# Side-chain replacements in a minibinder for a Lysinibacillus group-specific protein

The target was a group-specific protein from Lysinibacillus: MYSNTANMLKQTNNLINALKKLKQNLSFVKLYINSDRILAIYFLSNAYSDFNLFKTIYLSVTPGDQTIDKFLQEYEKFFVEVNKYLEVFNDDSVAEDRLHKEVLFAINELERYLLNLLDVYR

The starting minibinder was: MPPVNKILKPVVEIVEHPEEYSEKDLEFSKFLLRNYHKEVKRLQSKGKKIPVPERFLKVFKKLEAE

In silico complex, binder last:
Amino acid sequence: MYSNTANMLKQTNNLINALKKLKQNLSFVKLYINSDRILAIYFLSNAYSDFNLFKTIYLSVTPGDQTIDKFLQEYEKFFVEVNKYLEVFNDDSVAEDRLHKEVLFAINELERYLLNLLDVYR
Amino acid sequence: MPPVNKILKPVVEIVEHPEEYSEKDLEFSKFLLRNYHKEVKRLQSKGKKIPVPERFLKVFKKLEAE
């Protein structure tokens, strides 16, 4: 009856909350990646879990959104790139900083997009 | 901050039971654990005492055989 709109509002909020956790965990990855790689790896694992939760919610509700699909594709590349950075013990802080800035920018843009979707469903 | 070995437990579970998880989850988990093991060895070579549970050591040995 009215549960589909209420479910869409709930699931959009769940997507936004998953993104906020993801952003927080990635901020800790950046904080520790050059000073305590064990902690950076821990927070990267958390970030991966948050990403998969986001993906699971998205696929259960409204797959086919072009904006979200693009984010998912780019974010999978990020996890590969951060692991490659950790693998070689690269001290190239400029490349690492660029990678994190690009990912955080993408997350912020997606969060803004979802907040606008939330307003549409209200 | 919770202990790293407790938090990495889900990643270890994925590598221990690869048939129960997606290929992407398995690939990420193996890569992350190889990086963890490499960093542990680096710190141990510098004299740092990093406790590693036996369960993790078994998984590291499995990954090295691949």

All structures and binding outcomes described here were computational predictions, and none was measured.

## The middle of helix 2

The first design, Asn35Val/Tyr36Gln in the binder's second helix, was a far poorer predicted binder. In the parent sequence, Asn35 hydrogen-bonded to target Asn83 and to the backbone of target Asn83 and Glu87, while Tyr36 lay against target Ile38 and Ile41. Valine's side chain cannot form hydrogen bonds, and glutamine offers isoleucines less nonpolar surface than a ring does. Either loss could have mattered, but the variant could not be placed reliably on the target. The starting sequence remained the parent.

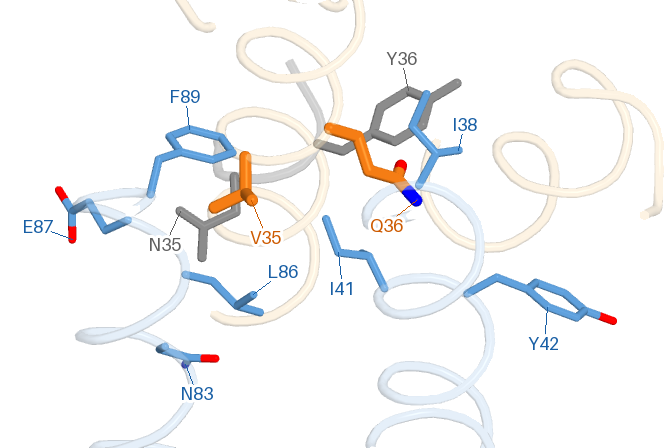
Asn35Val/Tyr36Gln, with old side chains in gray, new ones in orange, and target residues including Ile38, Ile41, Asn83 and Glu87 in blue. Each close-up shows one of several predicted models, with close polar atoms joined by dashes; a bond that most other predictions lack is treated as absent in the text.

Phe31Arg, a turn earlier on the same helix, was predicted to stabilize the complex. The phenylalanine had rested on a polar patch formed by target Asn83, Lys84 and Glu87. Arginine still packed against target Asn83 and Glu87 and added a salt bridge to the glutamate, while the backbone of binder Phe28 gained a hydrogen bond to target Asn83. A long, positive side chain probably suited this patch better than a hydrophobic ring. This design became the parent sequence.

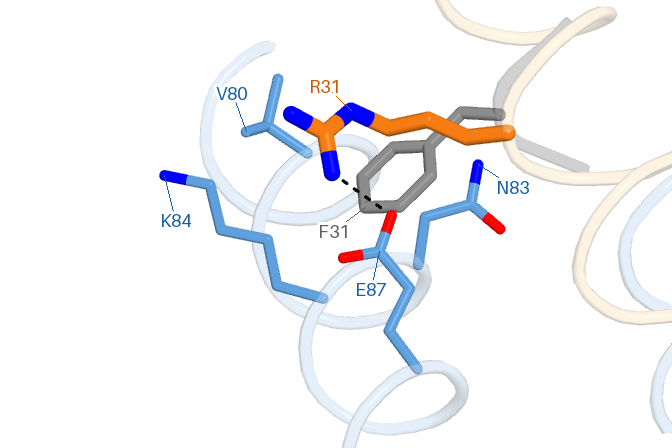
Phe31Arg beside target Val80, Asn83, Lys84 and Glu87.

## The N-terminal segment and the later part of helix 2

Pro2Ser, in the binder's opening loop, left the modelled interaction about the same. Proline had leaned on target Tyr42, whereas serine found no lasting partner, and binder Met1 lost its contact with target Leu39. These loop contacts apparently contributed little, and the replacement was not kept.

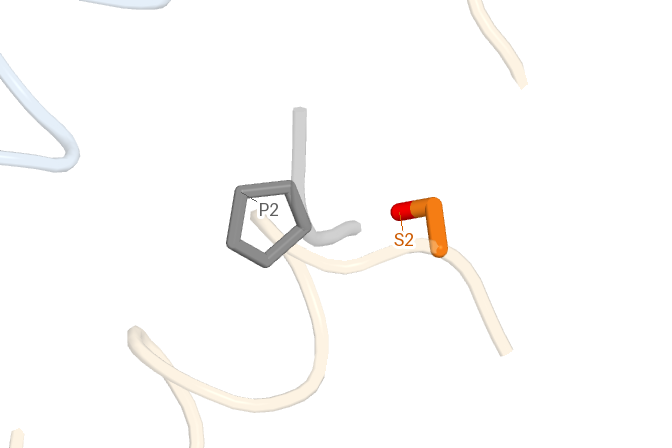
Pro2Ser, with the old binder superimposed on the new pose.

Ile7Ala/Lys38Arg was expected to be a stronger binder. In helix 1, Ile7 had packed against target Tyr42 and Asn46. Alanine kept the tyrosine contact, and its backbone formed a hydrogen bond to target Ser45, perhaps because a smaller side chain let the helix settle closer. In helix 2, Lys38 had hydrogen-bonded to the backbone of target Glu87, while arginine only grazed that residue and target Leu86. Neither replacement was tested alone, and both passed into the parent sequence.

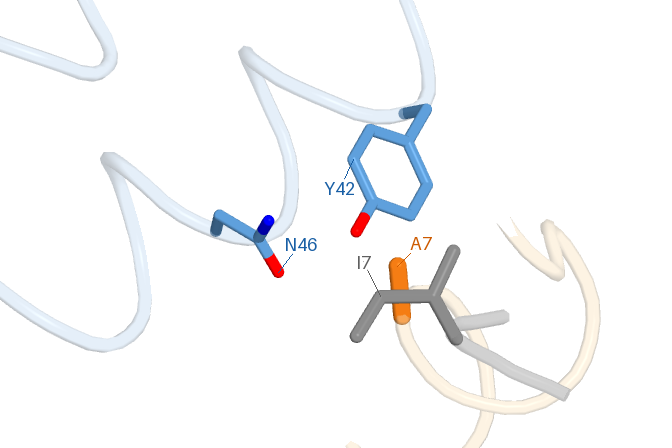
Ile7Ala beside target Tyr42 and Asn46.

## Facing target Asn83, Leu86 and Glu87

With Asn35Gln/Arg38Asn, the modelled interaction became much weaker. Glutamine carries the same amide as asparagine on a chain one carbon longer. Here it lay against target Leu86 and Glu87 but made none of the parent's hydrogen bonds to target Asn83 and Glu87, suggesting that the amide was displaced. Binder Asn38 had no persistent contact, and a salt bridge gained between binder Lys24 and target Glu76 did not compensate.

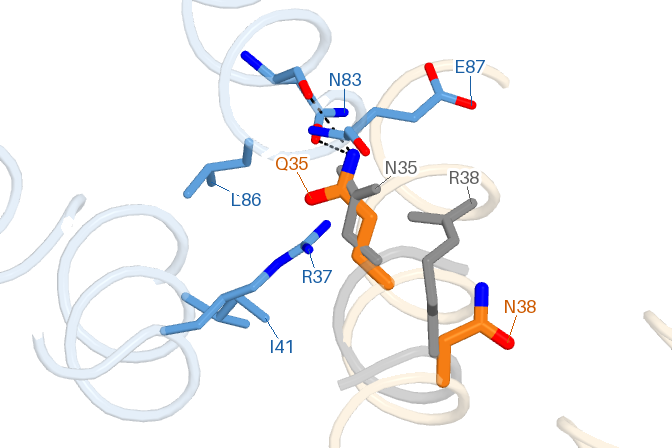
Asn35Gln/Arg38Asn near target Asn83, Leu86 and Glu87.

Asn35Glu/Arg38Thr was predicted to destabilize the complex. Binder Glu35 retained only the packing against target Leu86, and Thr38 did not engage the target steadily. A charged glutamate side chain cannot donate hydrogen bonds to backbone carbonyls as asparagine can, and it brought negative charge near target Glu87. Both properties plausibly counted against it. The parent sequence kept Asn35 and Arg38.

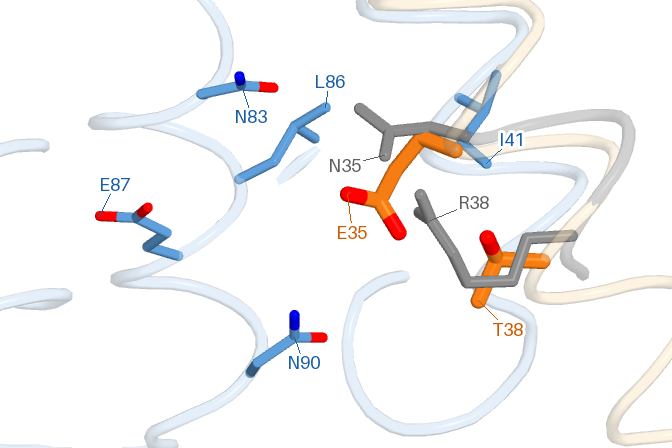
Asn35Glu/Arg38Thr near target Asn83, Leu86, Glu87 and Asn90.

## Along both binder helices

Ala7Phe/Asp25Trp gave a poorer predicted binder. Phe7 still touched target Tyr42, but its backbone lacked the hydrogen bond to target Ser45. Early in helix 2, Asp25 had hydrogen-bonded to target Tyr48, whereas tryptophan simply packed against target Tyr48 and Asn52. Each position thus traded a polar interaction for aromatic bulk, and the cost could not be assigned to either alone.

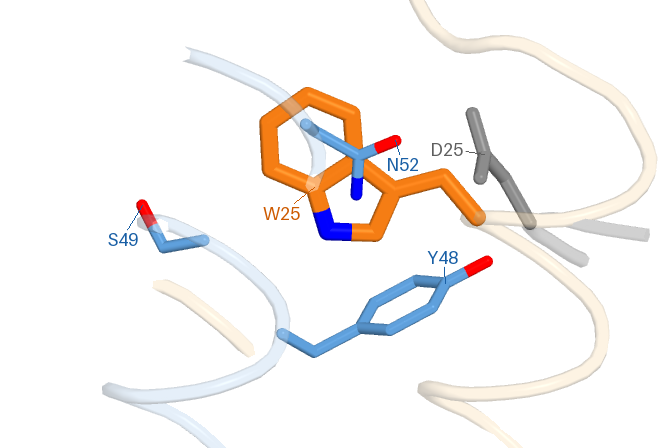
Asp25Trp beside target Tyr48, Ser49 and Asn52.

Arg31Phe/Glu39Leu was expected to be a much weaker binder. Phe31 spread across target Val80, Asn83, Lys84 and Glu87 but gave up the salt bridge, reversing an earlier favorable replacement. Leu39 kept the glutamate's contacts with target Arg37 and Ile38 and added target Phe89, although it removed a negative charge beside that arginine. Wider hydrophobic contact seemed a poor substitute for complementary charges here.

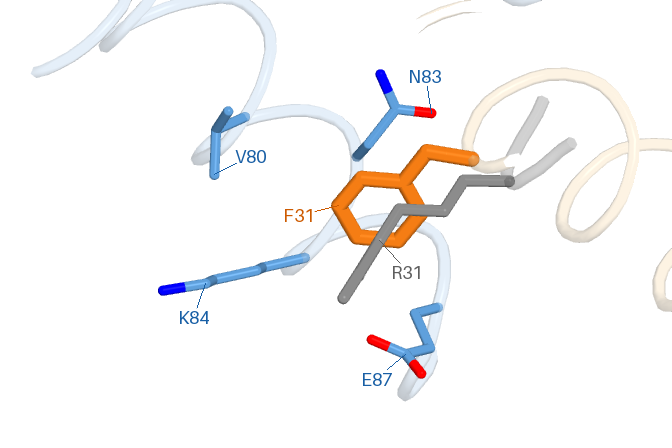
Arg31Phe beside target Val80, Asn83, Lys84 and Glu87.

Pro3Thr/Leu8Trp, in the opening loop and helix 1, was predicted to destabilize the complex severely. Thr3 lost the proline's light touch on target Tyr42. Leu8 had only brushed target Ile41 and Ser45, and tryptophan pressed against target Ile41 and Tyr42. Meanwhile, binder Tyr36 lost contact with target Ile41, and binder Phe28 with target Leu44. The large indole may have gained its contacts by crowding helix 2 out of position.

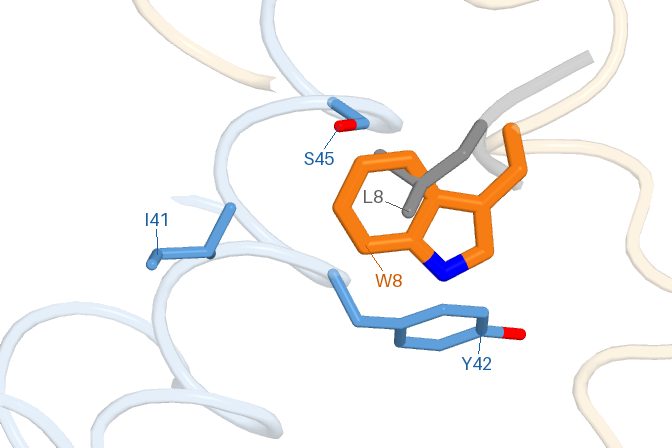
Leu8Trp beside target Ile41, Tyr42 and Ser45.

Lys24Glu/Asn35Ser made the modelled interaction far weaker. Binder position 24 skimmed target Tyr48 and Glu76 with either side chain, although the replacement put like charges near each other. The clearer structural change was at binder position 35, where the short serine lost the hydrogen bonds to target Asn83 and Glu87 and scarcely reached the surface. The parent sequence still carried only Ile7Ala/Phe31Arg/Lys38Arg.

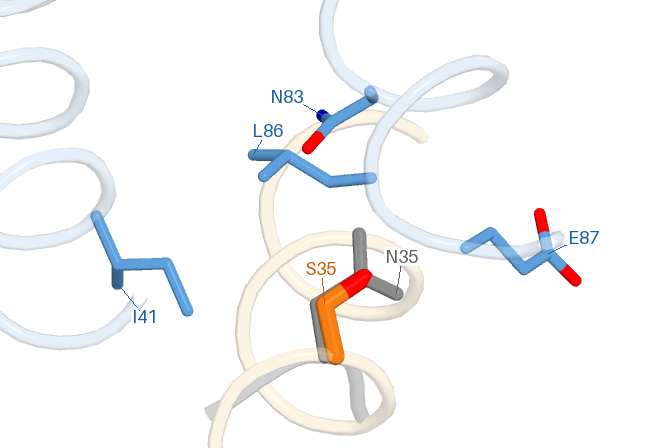
Asn35Ser near target Ile41, Asn83, Leu86 and Glu87.

## Around target Tyr42, Ser45 and Tyr48

Val4Ile/Val11Phe, both in helix 1, gave a far better predicted binder. Val4 had touched target Ile38 and Tyr42, and isoleucine lay against target Ile41 and Tyr42 instead. Val11 had hardly reached target Ser45, whereas phenylalanine packed against both Ser45 and Tyr48 of the target. Binder Pro3 also settled onto target Tyr42, though the backbone hydrogen bond from binder Ala7 was lost. The larger hydrophobic side chains probably filled space that the valines had left open. Both were carried into the parent sequence, their separate contributions unknown.

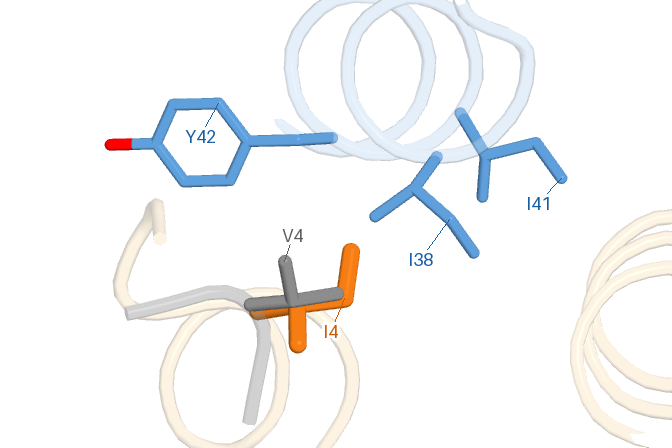
Val4Ile beside target Ile38, Ile41 and Tyr42.

Asp25Tyr/Phe28Tyr was expected to be a far weaker binder. In the parent sequence, Asp25 hydrogen-bonded to target Tyr48 and Asn52, and Phe28 sat among target Leu44, Tyr48, Phe79 and Asn83. The variant had no trustworthy predicted arrangement, so its contacts were unknown. A hydroxyl added to that largely hydrophobic pocket could have been costly, as could a bulky ring in place of the compact aspartate.

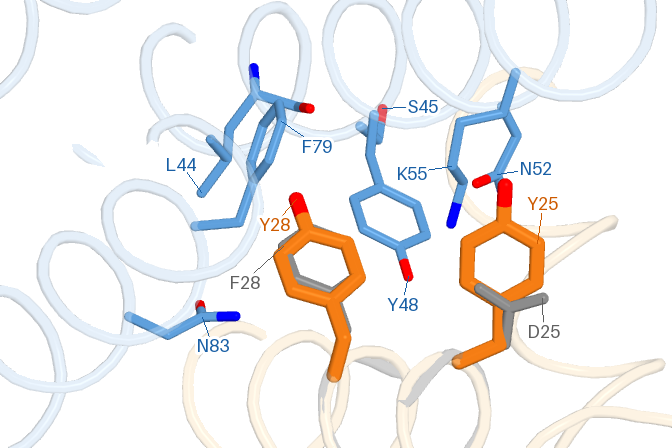
Asp25Tyr/Phe28Tyr superimposed on the earlier design's pose, near target Leu44, Tyr48, Asn52 and Phe79.

With Phe11Tyr/Asn35Ser, the modelled interaction got weaker. Tyr11 preserved the packing against target Ser45 and Tyr48 and added a hydrogen bond to that serine's backbone. Binder Ser35 touched target Leu86 and bonded to the backbone of target Glu87, but the hydrogen bonds to target Asn83 disappeared. Their loss was a plausible cause, although binder Asp25 also stopped packing against target Tyr48. Neither replacement was retained.

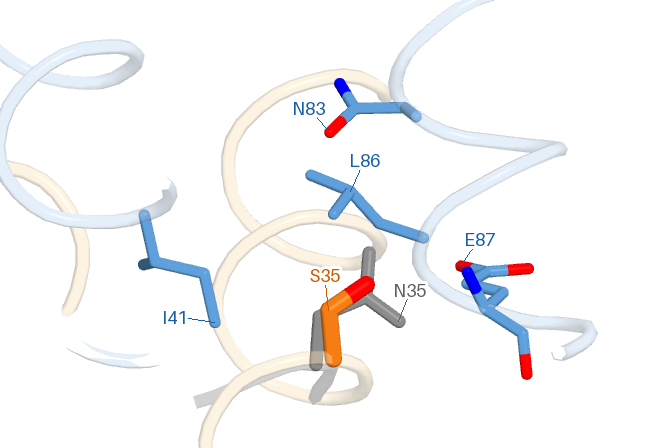
Asn35Ser with target Ile41, Asn83, Leu86 and Glu87.

## The rim of the interface

Lys24Val/Arg42Lys, at opposite ends of helix 2, left predicted binding essentially unchanged. Valine lay against target Glu76 as lysine had, and Lys42 reached target Phe89 where arginine had lacked a steady partner. Binder Glu27 and Leu32 gained contacts with target Val80 and Asn83, respectively, while binder Arg31 came close to the like charge of target Lys84. These effects may have been small or may have cancelled, and the parent sequence stayed as it was.

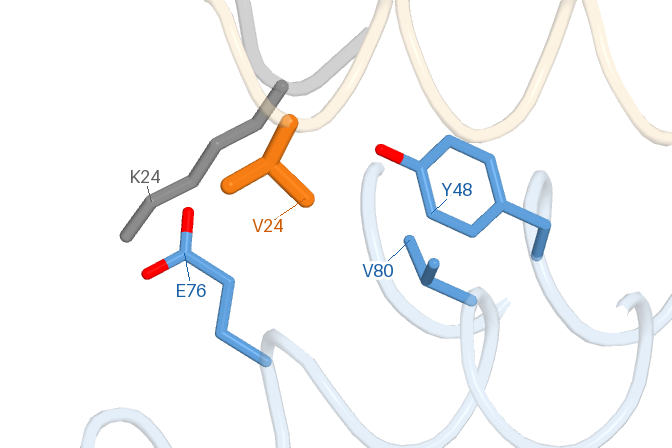
Lys24Val near target Tyr48, Glu76 and Val80.

Lys24Tyr/Arg38Tyr was a poorer predicted binder. Tyr24 maintained the contact with target Glu76, while Tyr38 lost the arginine's glancing contact with target Leu86 and Glu87. Farther away, packing was lost between binder Ile4 and target Ile41, and between binder Asp25 and target Tyr48. Removing positive charges near target glutamates may have contributed, along with these distant shifts.

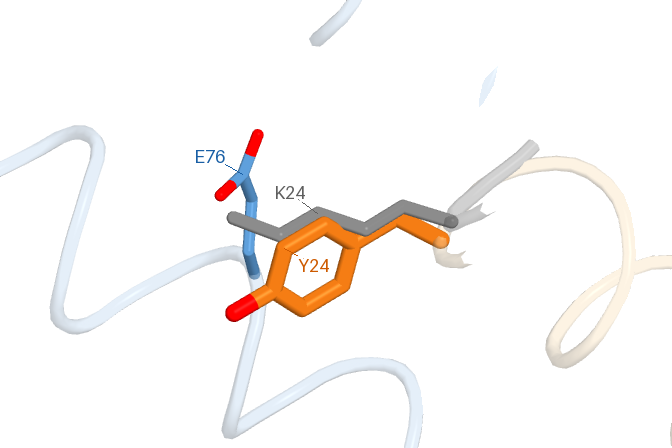
Lys24Tyr beside target Glu76.

Phe11Tyr/Arg42Lys was predicted to leave the complex about as stable as before and was not adopted. Tyr11 again packed against target Ser45 and Tyr48 and hydrogen-bonded to the serine's backbone, and Lys42 again met target Phe89. The ring at binder position 11 seemed to matter more than the hydroxyl. This tolerance also pointed to Asn35Ser as the likelier liability in Phe11Tyr/Asn35Ser.

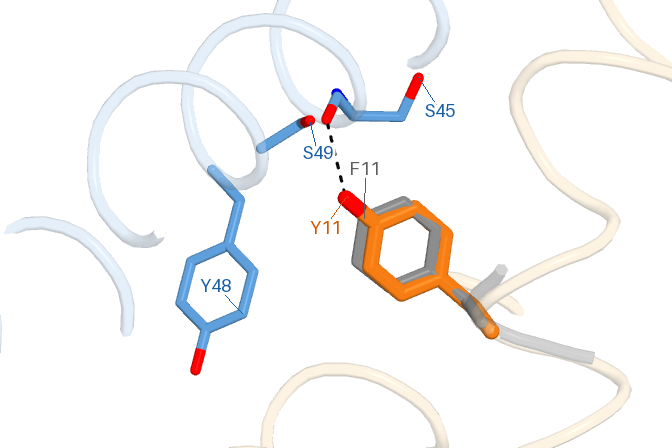
Phe11Tyr beside target Ser45, Tyr48 and Ser49.

Pro2Ile/Leu43Tyr was expected to bind about as well as the parent sequence. In the opening loop, Ile2 took over the proline's contacts with target Leu39 and Tyr42. Late in helix 2, Tyr43 rested on target Ile38 just as leucine had. The larger side chains found no new partners, binder Ile4 lost touch with target Ile41, and neither replacement was kept.

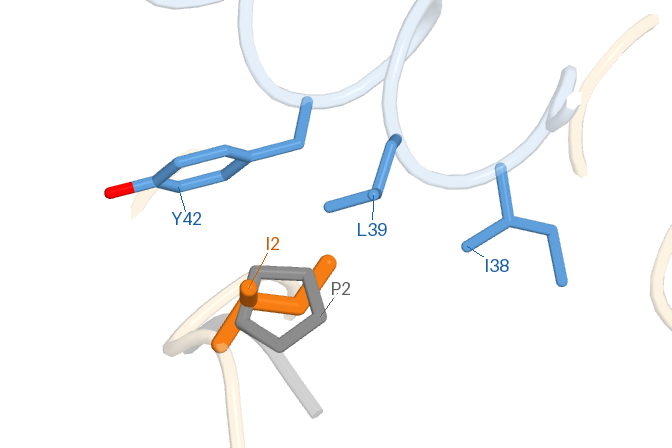
Pro2Ile near target Ile38, Leu39 and Tyr42.

## The polar site at target Asn83

Asn35Gln on its own was predicted to destabilize the complex. Glutamine reproduced the hydrogen bonds to target Asn83, including its backbone, and packed against target Glu87 as well as Leu86. Binder Glu27 and Phe28 also gained contacts, so the contacts did not explain the result. The longer, more flexible side chain may have paid a price in strain or lost freedom to make the same bonds. Asn35 was retained.

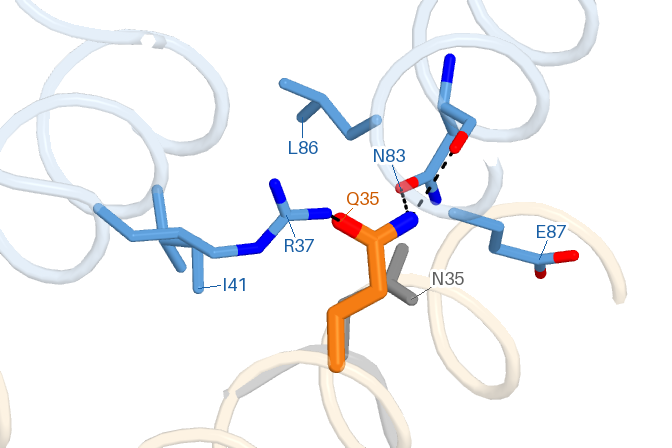
Asn35Gln near target Arg37, Ile41, Asn83, Leu86 and Glu87.

## The whole interface

The best design carried Val4Ile/Ile7Ala/Val11Phe/Phe31Arg/Lys38Arg. It was a far better predicted binder than the starting sequence, and its interface was modelled with confidence.

Its sequence was: MPPINKALKPFVEIVEHPEEYSEKDLEFSKRLLRNYHREVKRLQSKGKKIPVPERFLKVFKKLEAE

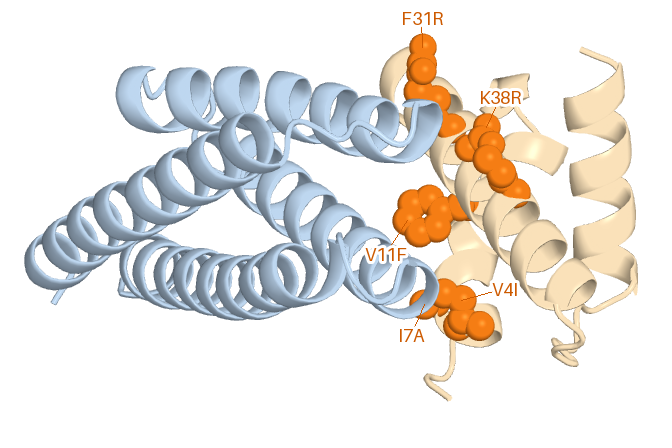
The final complex, with the target in pale blue, the binder in pale orange, and side chains that differ from the start as orange spheres.

On binder helix 2, the predictions favored side chains matched to alternating polar and hydrophobic patches. Arg31 paired with target Glu87, and Asn35 hydrogen-bonded to target Asn83, both choices being supported by single replacements. Every design that replaced Asn35 was a poorer predicted binder. Paired replacements gave less direct support to a compact Asp25 at target Tyr48 and Asn52, a nonpolar Phe28 in the pocket beside target Leu44 and Phe79, an aromatic Tyr36 over target Ile38 and Ile41, and an acidic Glu39 beside target Arg37. Binder Leu32, which covered target Ile41, Leu44 and Ser45, was never varied.

On binder helix 1, the predictions favored a combination of isoleucine at position 4 and a small alanine at position 7 against target Tyr42, with an aromatic ring at position 11 against target Ser45 and Tyr48. Binder positions 2, 42 and 43 tolerated the replacements tried. The predictions went against designs that altered the length or chemistry of Asn35, exchanged complementary charges for hydrophobic surface, or placed bulky rings at binder positions 7, 8 or 25, even when new contacts appeared.